The target is a PaaI family thioesterase from Xenophilus, and the binder is a 91-residue miniprotein. All structures and binding effects described here are computed, and none is measured.

Target sequence: MSEPAGAATRRPDPALRARVARIFEGAPFVADIGLQLVDAGQGWCETALPLAARHLQHGGVAHAGVISTLADHTAGAAAQTLCAPGQTVVTAEFKLNLLRPGQGRLLCVAEVLKAGRNFHVVEAEVFGQRGSEQVRVAKFNGTMAIVAGDF

Starting binder: GAAKRSASAGDLVLTLPAPDVTVELHLRETSEGEEHLGFFVVDAAGEVERRIWFPLDDPEVRLLRTAAEVRRNRDRAREIVREHFGIEVER

Backbone model:
Amino acid sequence: MSEPAGAATRRPDPALRARVARIFEGAPFVADIGLQLVDAGQGWCETALPLAARHLQHGGVAHAGVISTLADHTAGAAAQTLCAPGQTVVTAEFKLNLLRPGQGRLLCVAEVLKAGRNFHVVEAEVFGQRGSEQVRVAKFNGTMAIVAGDF
Amino acid sequence: GAAKRSASAGDLVLTLPAPDVTVELHLRETSEGEEHLGFFVVDAAGEVERRIWFPLDDPEVRLLRTAAEVRRNRDRAREIVREHFGIEVER
């Protein structure tokens, strides 16, 4: 099936969403943190994390490690949607800029910016939601290495 | 064109400039088939700083439920931006 170019054609995909859900189920650390899959499609993934007390640092906002886990996992999931059978990804590197305190319900959207043969370049944004407004909390940029693997 | 948003942001329908930011209106359909109108406050670097999603059955967005309606009812979009973000966009 040929795919049209452009962002409008990257709608949610039930089959990819199901595949990404299995990644979440097979990741005990992510499950313990409580990351929730919202949606996924070819080259992208959206997740959420309602903050609980166990996620907070002593000042009452999300621990940087929690935000990092949310963004890294979402970015990896986005990259995984582009992998062929027998391939998976591992994080090679990333940079996370923490811009505002994480409070309320965290939301993360990741998208593959450049798909490659050996690496996928991925960007993600983290928002915090208190009420109806979502405010930017963090920006993630990372490189996912494509390796042999079975998921 | 301009800064590309992720697929989860849906389609850009209207841009409302203001002195220090730009407000973008987006229409999307969720995987569950719900339709939403989004208002994104975008900084000078092209980054989304604040956003709100309205389900299209929300009475507040009654006049803004299609791309054509959003473009036609610019005054209502400006009212929502002022009321929810405190931003006065250009006419």
């Amino acid at each position: 099936m040929s795919e049209p170019a452009g962002a409008a054609t990257r709608r949610p995909d039930p089959a990819l969403r199901a595949r990404v859900a299995r990644i979440f189920e097979g990741a005990p650390f992510v499950a313990d943190i409580g990351l929730q899959l919202v949606d996924a499609g070819q080259g992208w993934c959206e997740t959420a994390l309602p903050l609980a007390a166990r996620h907070l640092q002593h000042g009452g906002v999300a621990h940087a490690g929690v935000i990092s886990t949310l963004a890294d996992h979402t970015a990896g999931a986005a990259a995984q949607t582009l992998c062929a059978p027998g391939q998976t990804v591992v994080t090679a590197e990333f940079k996370l800029n923490l811009l505002r305190p994480g409070q309320g319900r965290l939301l993360c959207v990741a998208e593959v910016l450049k798909a490659g043969r050996n690496f996928h370049v991925v960007e993600a944004e983290v928002f915090g939601q208190r009420g109806s407004e979502q405010v930017r909390v963090a920006k993630f940029n990372g490189t996912m290495a494509i390796v042999a693997g079975d998921f | 064109g301009a800064a590309k948003r992720s697929a989860s942001a849906g389609d850009l329908v209207l841009t409302l400039p203001a002195p220090d930011v730009t407000v973008e209106l987006h229409l999307r359909e969720t995987s569950e088939g719900e339709e939403h109108l989004g208002f994104f406050v975008v900084d000078a670097a092209g980054e989304v700083e604040r956003r709100i999603w309205f389900p299209l059955d929300d009475p507040e967005v009654r006049l803004l439920r299609t791309a054509a309606e959003v473009r036609r009812n610019r005054d209502r979009a400006r009212e929502i931006v002022r009321e929810h973000f405190g931003i006065e966009v250009e006419r």

The site is a stretch of β-sheet bordered by a helix and loops, with aromatic Trp44 and Phe127 set among charged residues. The binder's fourth strand pairs with the backbone of target Gln134 and Arg136, while its N-terminal loop lies against target Trp44. Mutations always refer to the binder, and each trial starts from the best design so far, the incumbent.

## Trial 1

Arg28Lys, Glu49Gln and Ile52Ala come together. Arg28 grazes target Glu46. On the fourth strand, Glu49 forms salt bridges with target Arg100 and Arg136, and Ile52 rests against target Ser132 and Glu133. With these mutations, predicted affinity falls sharply. No reliable binding mode emerges, perhaps because glutamine lacks the charge and alanine the bulk that those contacts use.

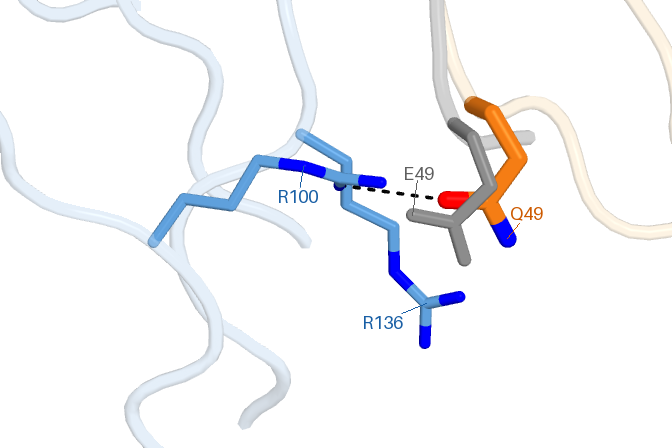
Glu49Gln near target Arg100 and Arg136, with the old side chain gray, the new one orange and target residues blue. The close-ups each come from a single predicted structure, whose polar contacts are dashed; only those that persist from model to model count as bonds in the text.

## Trial 2

Pro17Asp alters a first-strand residue with no lasting target contact. The sequence containing it is predicted to bind more tightly and becomes the incumbent. Asp17 also stays clear of the target, but binder Arg51 gains a salt bridge to target Glu46, and binder Glu47 no longer crowds the like-charged target Glu123. Any benefit seems indirect.

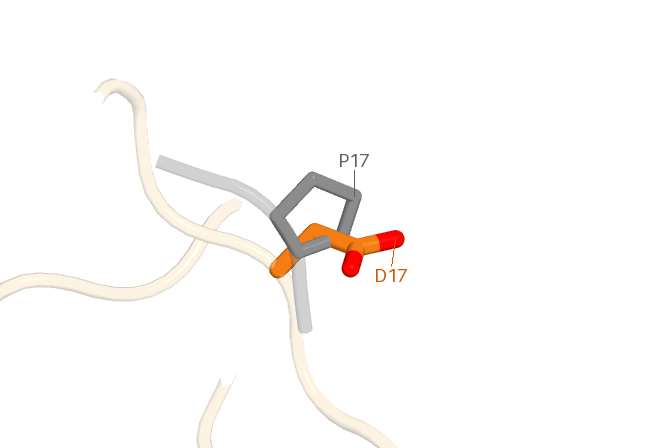
Pro17Asp, with no target residue near enough to draw.

## Trial 3

Ala2Ser adds a hydroxyl in the N-terminal loop, where Ala2 has no steady partner. It is likely a major setback. The binder no longer docks convincingly, which the contacts do not explain.

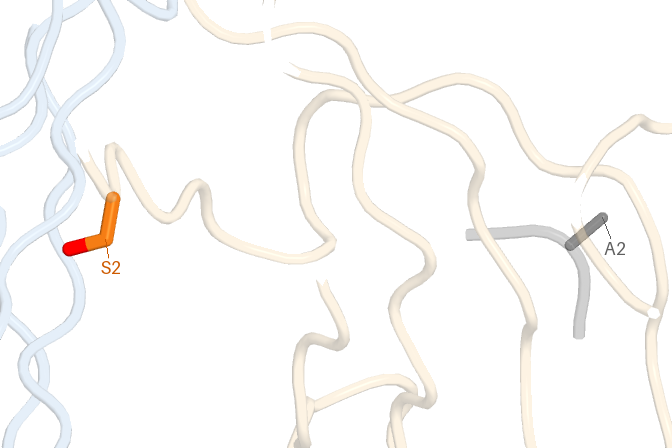
Ala2Ser laid onto the earlier pose, with no target residue in range.

## Trial 4

Lys4Gln, Ser8Ala and Arg50Leu follow. Lys4 is free of the target, Ser8 leans on target Trp44, and Arg50 forms a salt bridge with target Glu133. Honestly, the modelled mutant looks like a long step backward. Its placement is uncertain; leucine's inability to pair with a carboxylate is one possible cause.

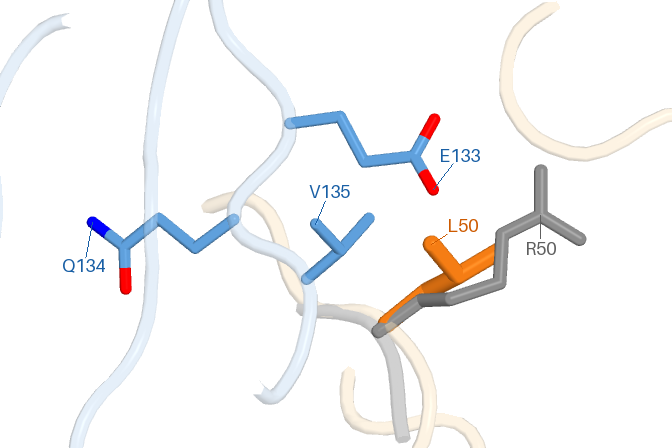
Arg50Leu laid onto the earlier pose, beside target Glu133, Gln134 and Val135.

## Trial 5

Gly1Ser and Ala2Ser at the N-terminus join Leu25Val in the second strand. None of the old residues holds a target contact. Computed affinity drops steeply. The replacements find no partners either, and binder Glu47 again approaches target Glu123, though that repulsion seems too little to explain the loss.

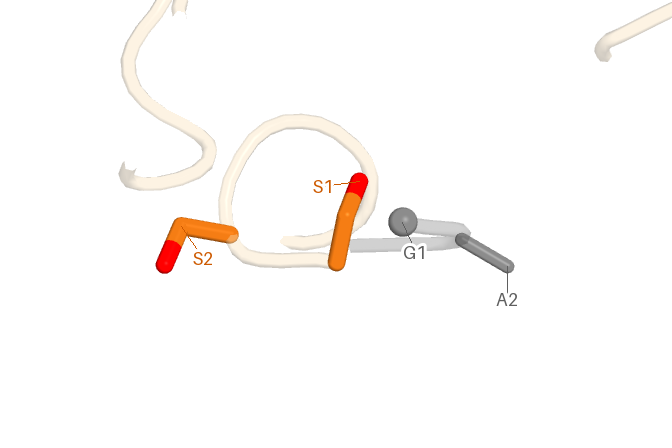
Gly1Ser and Ala2Ser, with the old binder laid onto the new pose and no target residue in range.

## Trial 6

Ser31Arg, Glu47Leu and Phe85Tyr alter three interface positions. Ser31 sits against target Pro12 and Pro14 and hydrogen-bonds to target Asp39. Glu47, although near target Glu125, bridges to target Arg136 and Lys139, and helical Phe85 touches target Glu133. This sequence is predicted to bind far more loosely, with no settled pose. Arginine may fit poorly in the serine's niche, and leucine cannot make the salt bridges.

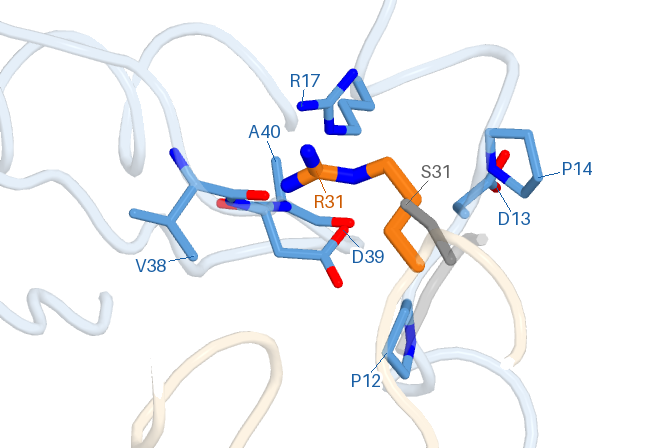
Ser31Arg laid onto the earlier pose, near target Pro12, Pro14, Arg17 and Asp39.

## Trial 7

Arg28Gln, Glu49Gln and Arg51Gln neutralize three strand residues. Both arginines pair with target Glu46, Arg51 also contacts target Phe127 and Gln134, and Glu49 engages target Arg100 and Arg136. The combination is likely a severe setback, and it yields no dependable complex. Glutamine can still hydrogen-bond, so the loss of complementary charge is a reasonable suspect.

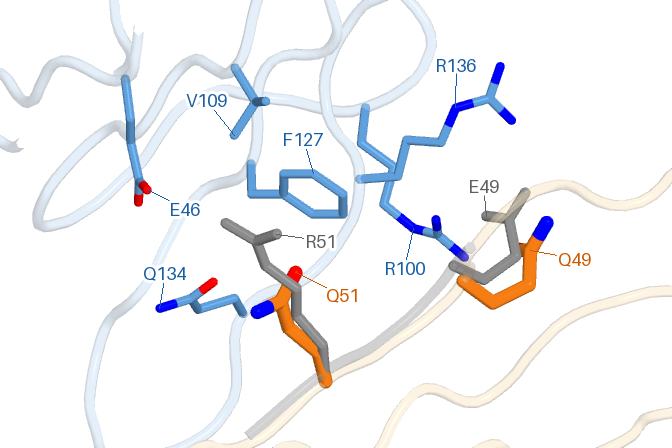
Arg51Gln and Glu49Gln laid onto the earlier pose, among target Glu46, Arg100, Phe127, Gln134 and Arg136.

## Trial 8

Next are Glu32Leu, Glu47Arg and Phe85Leu. Glu32 brushes target Arg17, Glu47 pairs with target Arg136 and Lys139, and Phe85 lies on target Glu133. In the model, this mutant looks like a big step backward and has no clear docking position. As in trial 6, both the acid at 47 and the phenylalanine at 85 are gone, so either could matter. Arg47 would also face two positive charges.

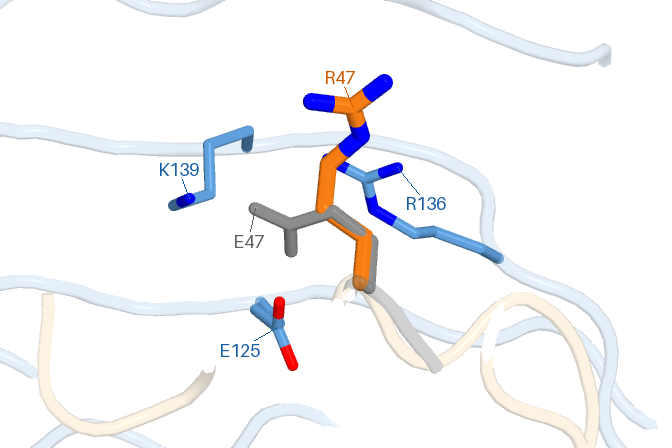
Glu47Arg laid onto the earlier pose, near target Glu125, Arg136 and Lys139.

## Trial 9

Ala7Trp, Val48Met and Arg51Trp all add bulk. Ala7 nestles against target Arg10 and Trp44, Val48 and Arg51 both touch target Phe127, and Arg51 bridges to target Glu46. Predicted affinity falls a long way. No trustworthy pose remains, possibly because the larger side chains crowd the interface and tryptophan cannot replace the salt bridge.

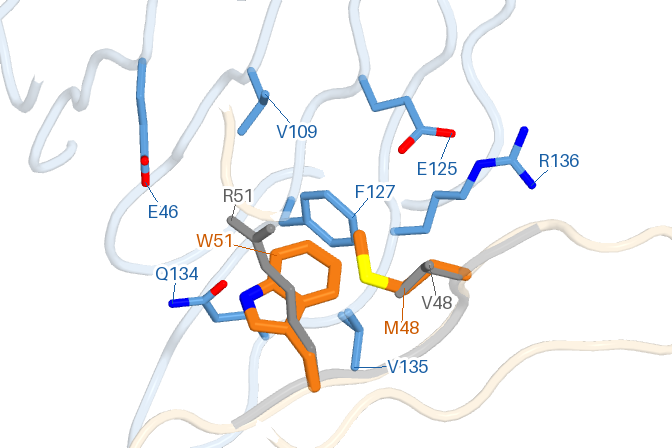
Arg51Trp and Val48Met laid onto the earlier pose, near target Glu46, Phe127 and Gln134.

## Trial 10

Gly1Ser, Ala2Ser and Lys4Ala change three N-terminal residues, none steadily touching the target. The sequence is predicted to bind more tightly and takes over as incumbent.

The tail now lies on the sheet. Ser1 hydrogen-bonds to target Glu123 and, through its backbone, to target Lys139, while Ser2 bonds to target Glu125. Ala4 rests on target Phe127 and makes a backbone hydrogen bond to target Glu125. Even the unchanged binder Ala3 engages target Val109, Ala110 and Glu123. Both serines were present in trial 5, so they probably need the right context. A small residue at 4 may let the tail lie flat, but no variant tests Lys4Ala alone.

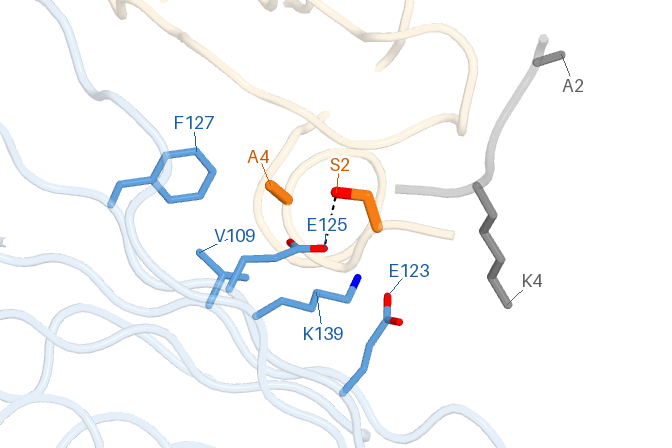
Lys4Ala and Ala2Ser near target Glu123, Glu125, Phe127 and Lys139, with the old binder laid onto the new pose.

## Trial 11

Ser1Asp, Ala7Arg and Gly10Pro all fall in the N-terminal loop. Ser1 bonds to target Glu123 and Lys139, Ala7 touches target Trp44, and Gly10 has no regular partner. The set is likely a heavy setback, leaving the binding mode unresolved. Aspartate could repel target Glu123, arginine needs more room, and proline restricts the backbone.

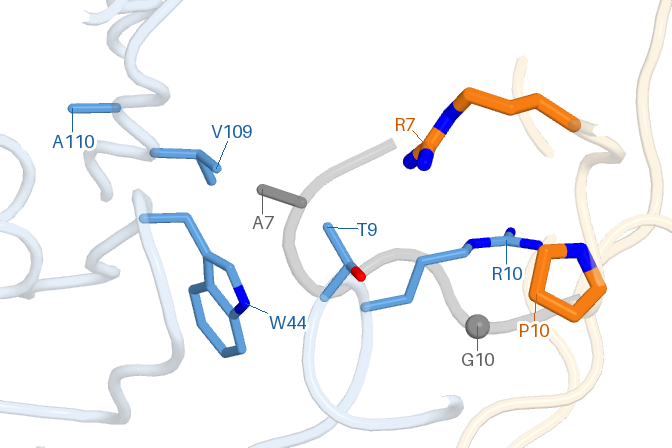
Ala7Arg and Gly10Pro laid onto the earlier pose, near target Arg10, Trp44 and Val109.

## Trial 12

His26Tyr, Val42Leu and Ala77Val lie in the second strand, third strand and second helix, all without sustained target contact. By prediction, this mutant looks like an improvement, and it becomes the incumbent. The new residues also stay off the target, while binder Asp43 recovers a salt bridge to target Arg136. Larger side chains may firm up the binder's fold, although the contacts cannot establish that.

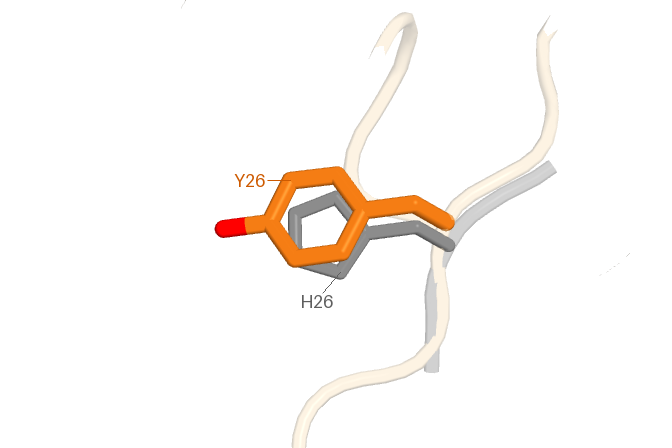
His26Tyr, with no target residue close enough to show.

## Trial 13

Ser1Lys, Thr30Ile and Arg50Val come next. Ser1 bonds to target Glu123 and Lys139, Thr30 skims target Pro12 and Asp39, and Arg50 pairs with target Glu133. Expected affinity falls sharply, and the binder finds no definite seat. As in trial 4, a hydrophobic residue replaces Arg50, which again suggests a role for its salt bridge without isolating it.

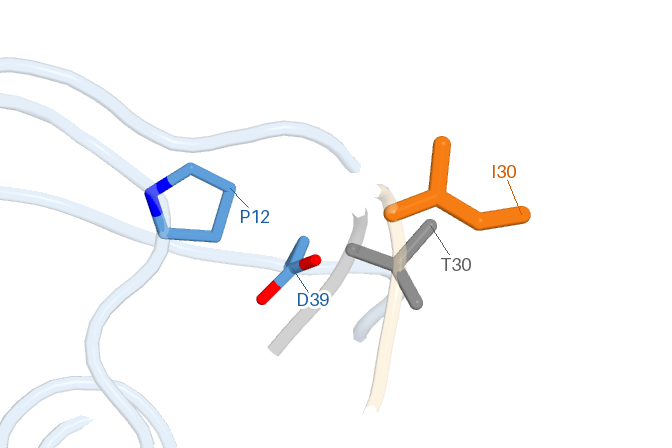
Thr30Ile laid onto the earlier pose, beside target Pro12 and Asp39.

## Trial 14

Ser1Arg alone replaces the serine bonded to target Glu123 and Lys139. This sequence is predicted to bind about as tightly, and the incumbent stays. Arg1 keeps the backbone bond to target Lys139 and lies against target Leu113, but binder residues 1 and 3 both lose their bonds to target Glu123. The new packing may offset those losses, so serine appears dispensable here.

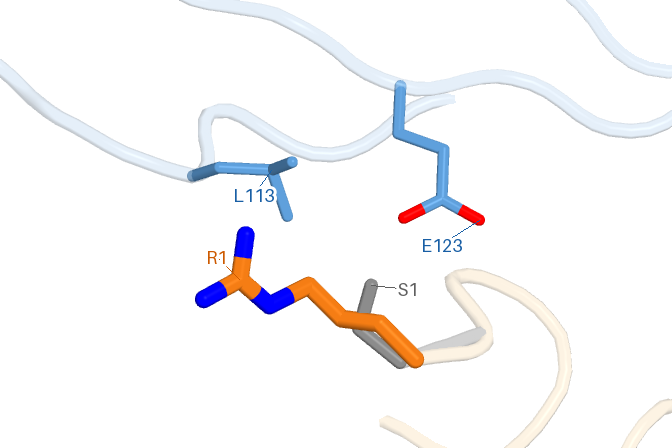
Ser1Arg near target Leu113 and Glu123.

## Trial 15

Ser31Ile changes the loop residue that touches target Pro12 and Pro14 and bonds to target Asp39 through both side chain and backbone. It is likely a large setback. Ile31 contacts all three, plus target Arg17, but both hydrogen bonds vanish, as does the salt bridge from binder Glu32 to that arginine. Binder Ala7 gains a contact with target Glu111. Together with trial 6, this suggests that the niche suits a small hydroxyl better than a bulky side chain.

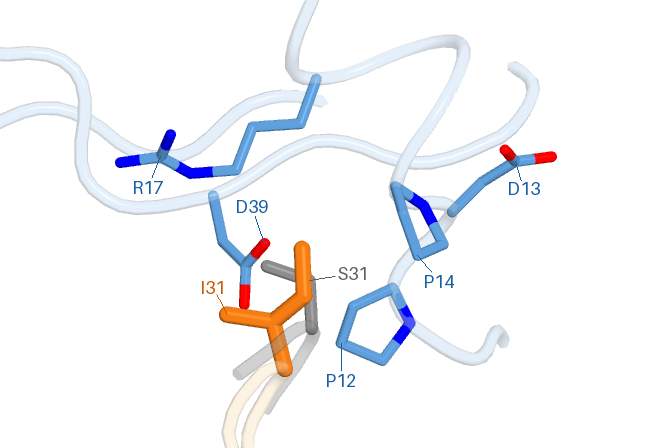
Ser31Ile among target Pro12, Pro14, Arg17 and Asp39.

## Trial 16

Ser1Gly and Ser2Ala remove the hydroxyls that bond to target Glu123 and Glu125, while Ala7Arg enlarges the residue against target Arg10 and Trp44. Honestly, the computed mutant looks much worse. Arg7 forms a salt bridge with target Glu111 and hydrogen bonds with target Trp44 and Val112, and binder Ser8 and Glu29 gain polar contacts too. However, binder residues 1 and 2 let go and Ala3 loses contacts, which probably outweighs those gains.

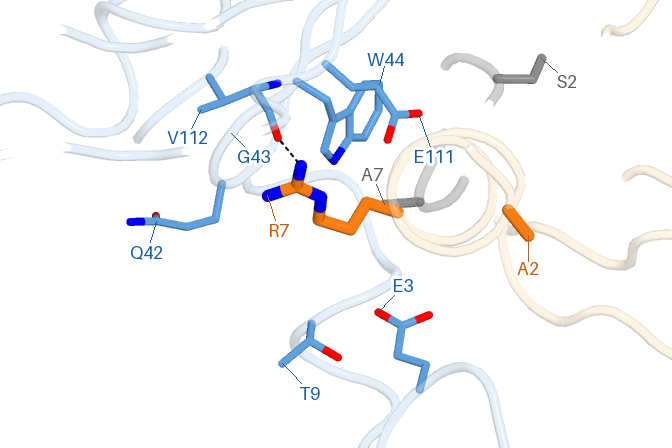
Ala7Arg and Ser2Ala, with target residues including Trp44, Glu111 and Val112.

## Trial 17

Ser2Ala, Ser8Ala and Pro55Lys are combined. Ser2 bonds to target Glu125, Ser8 touches target Trp44, and Pro55, on the fourth strand, has no stable partner. Predicted affinity falls. Ala8 keeps its contact and Lys55 makes none, but Ala2 disengages, binder Ser1 loses both hydrogen bonds, and binder Ala3 leaves target Val109. The Ser2 hydroxyl may help hold the tail down once position 4 is alanine.

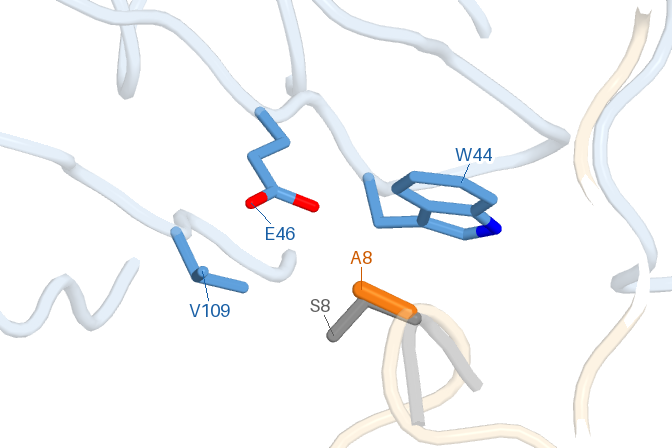
Ser8Ala near target Trp44, Glu46 and Val109.

## What the target favors

The best design is that of trial 12, carrying Gly1Ser, Ala2Ser, Lys4Ala, Pro17Asp, His26Tyr, Val42Leu and Ala77Val. Its interface is confidently modelled, and it is predicted to bind far better than the start.

Final binder: SSAARSASAGDLVLTLDAPDVTVELYLRETSEGEEHLGFFVLDAAGEVERRIWFPLDDPEVRLLRTAAEVRRNRDRVREIVREHFGIEVER

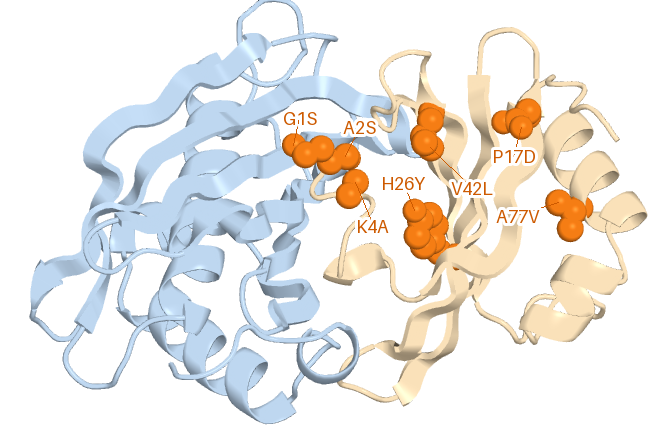
The final complex, with the target pale blue, the binder pale orange and side chains that differ from the start as orange spheres.

The predictions favor a tail that lies close to the sheet, with serine at 2 for target Glu125 and alanines at 3 and 4 against target Val109 and Phe127. Position 1 accepts serine or arginine, and a small residue at 7 suits target Trp44. The clearest single-residue preference at the interface is Ser31, hydrogen-bonded to target Asp39.

Around the paired strand, they favor matched charges. Binder Asp43, Glu47 and Glu49 meet the basic patch of target Arg100, Arg136 and Lys139, binder Arg28 and Arg51 meet target Glu46, and binder Arg50 meets target Glu133. Binder Val48, Ile52 and Phe85 supply hydrophobic packing. These positions were changed only in groups, if at all, so their individual weights remain uncertain.

The predictions argue against neutralizing or reversing those charges, putting bulk at 31, or trading the tail's hold for new contacts further along the loop.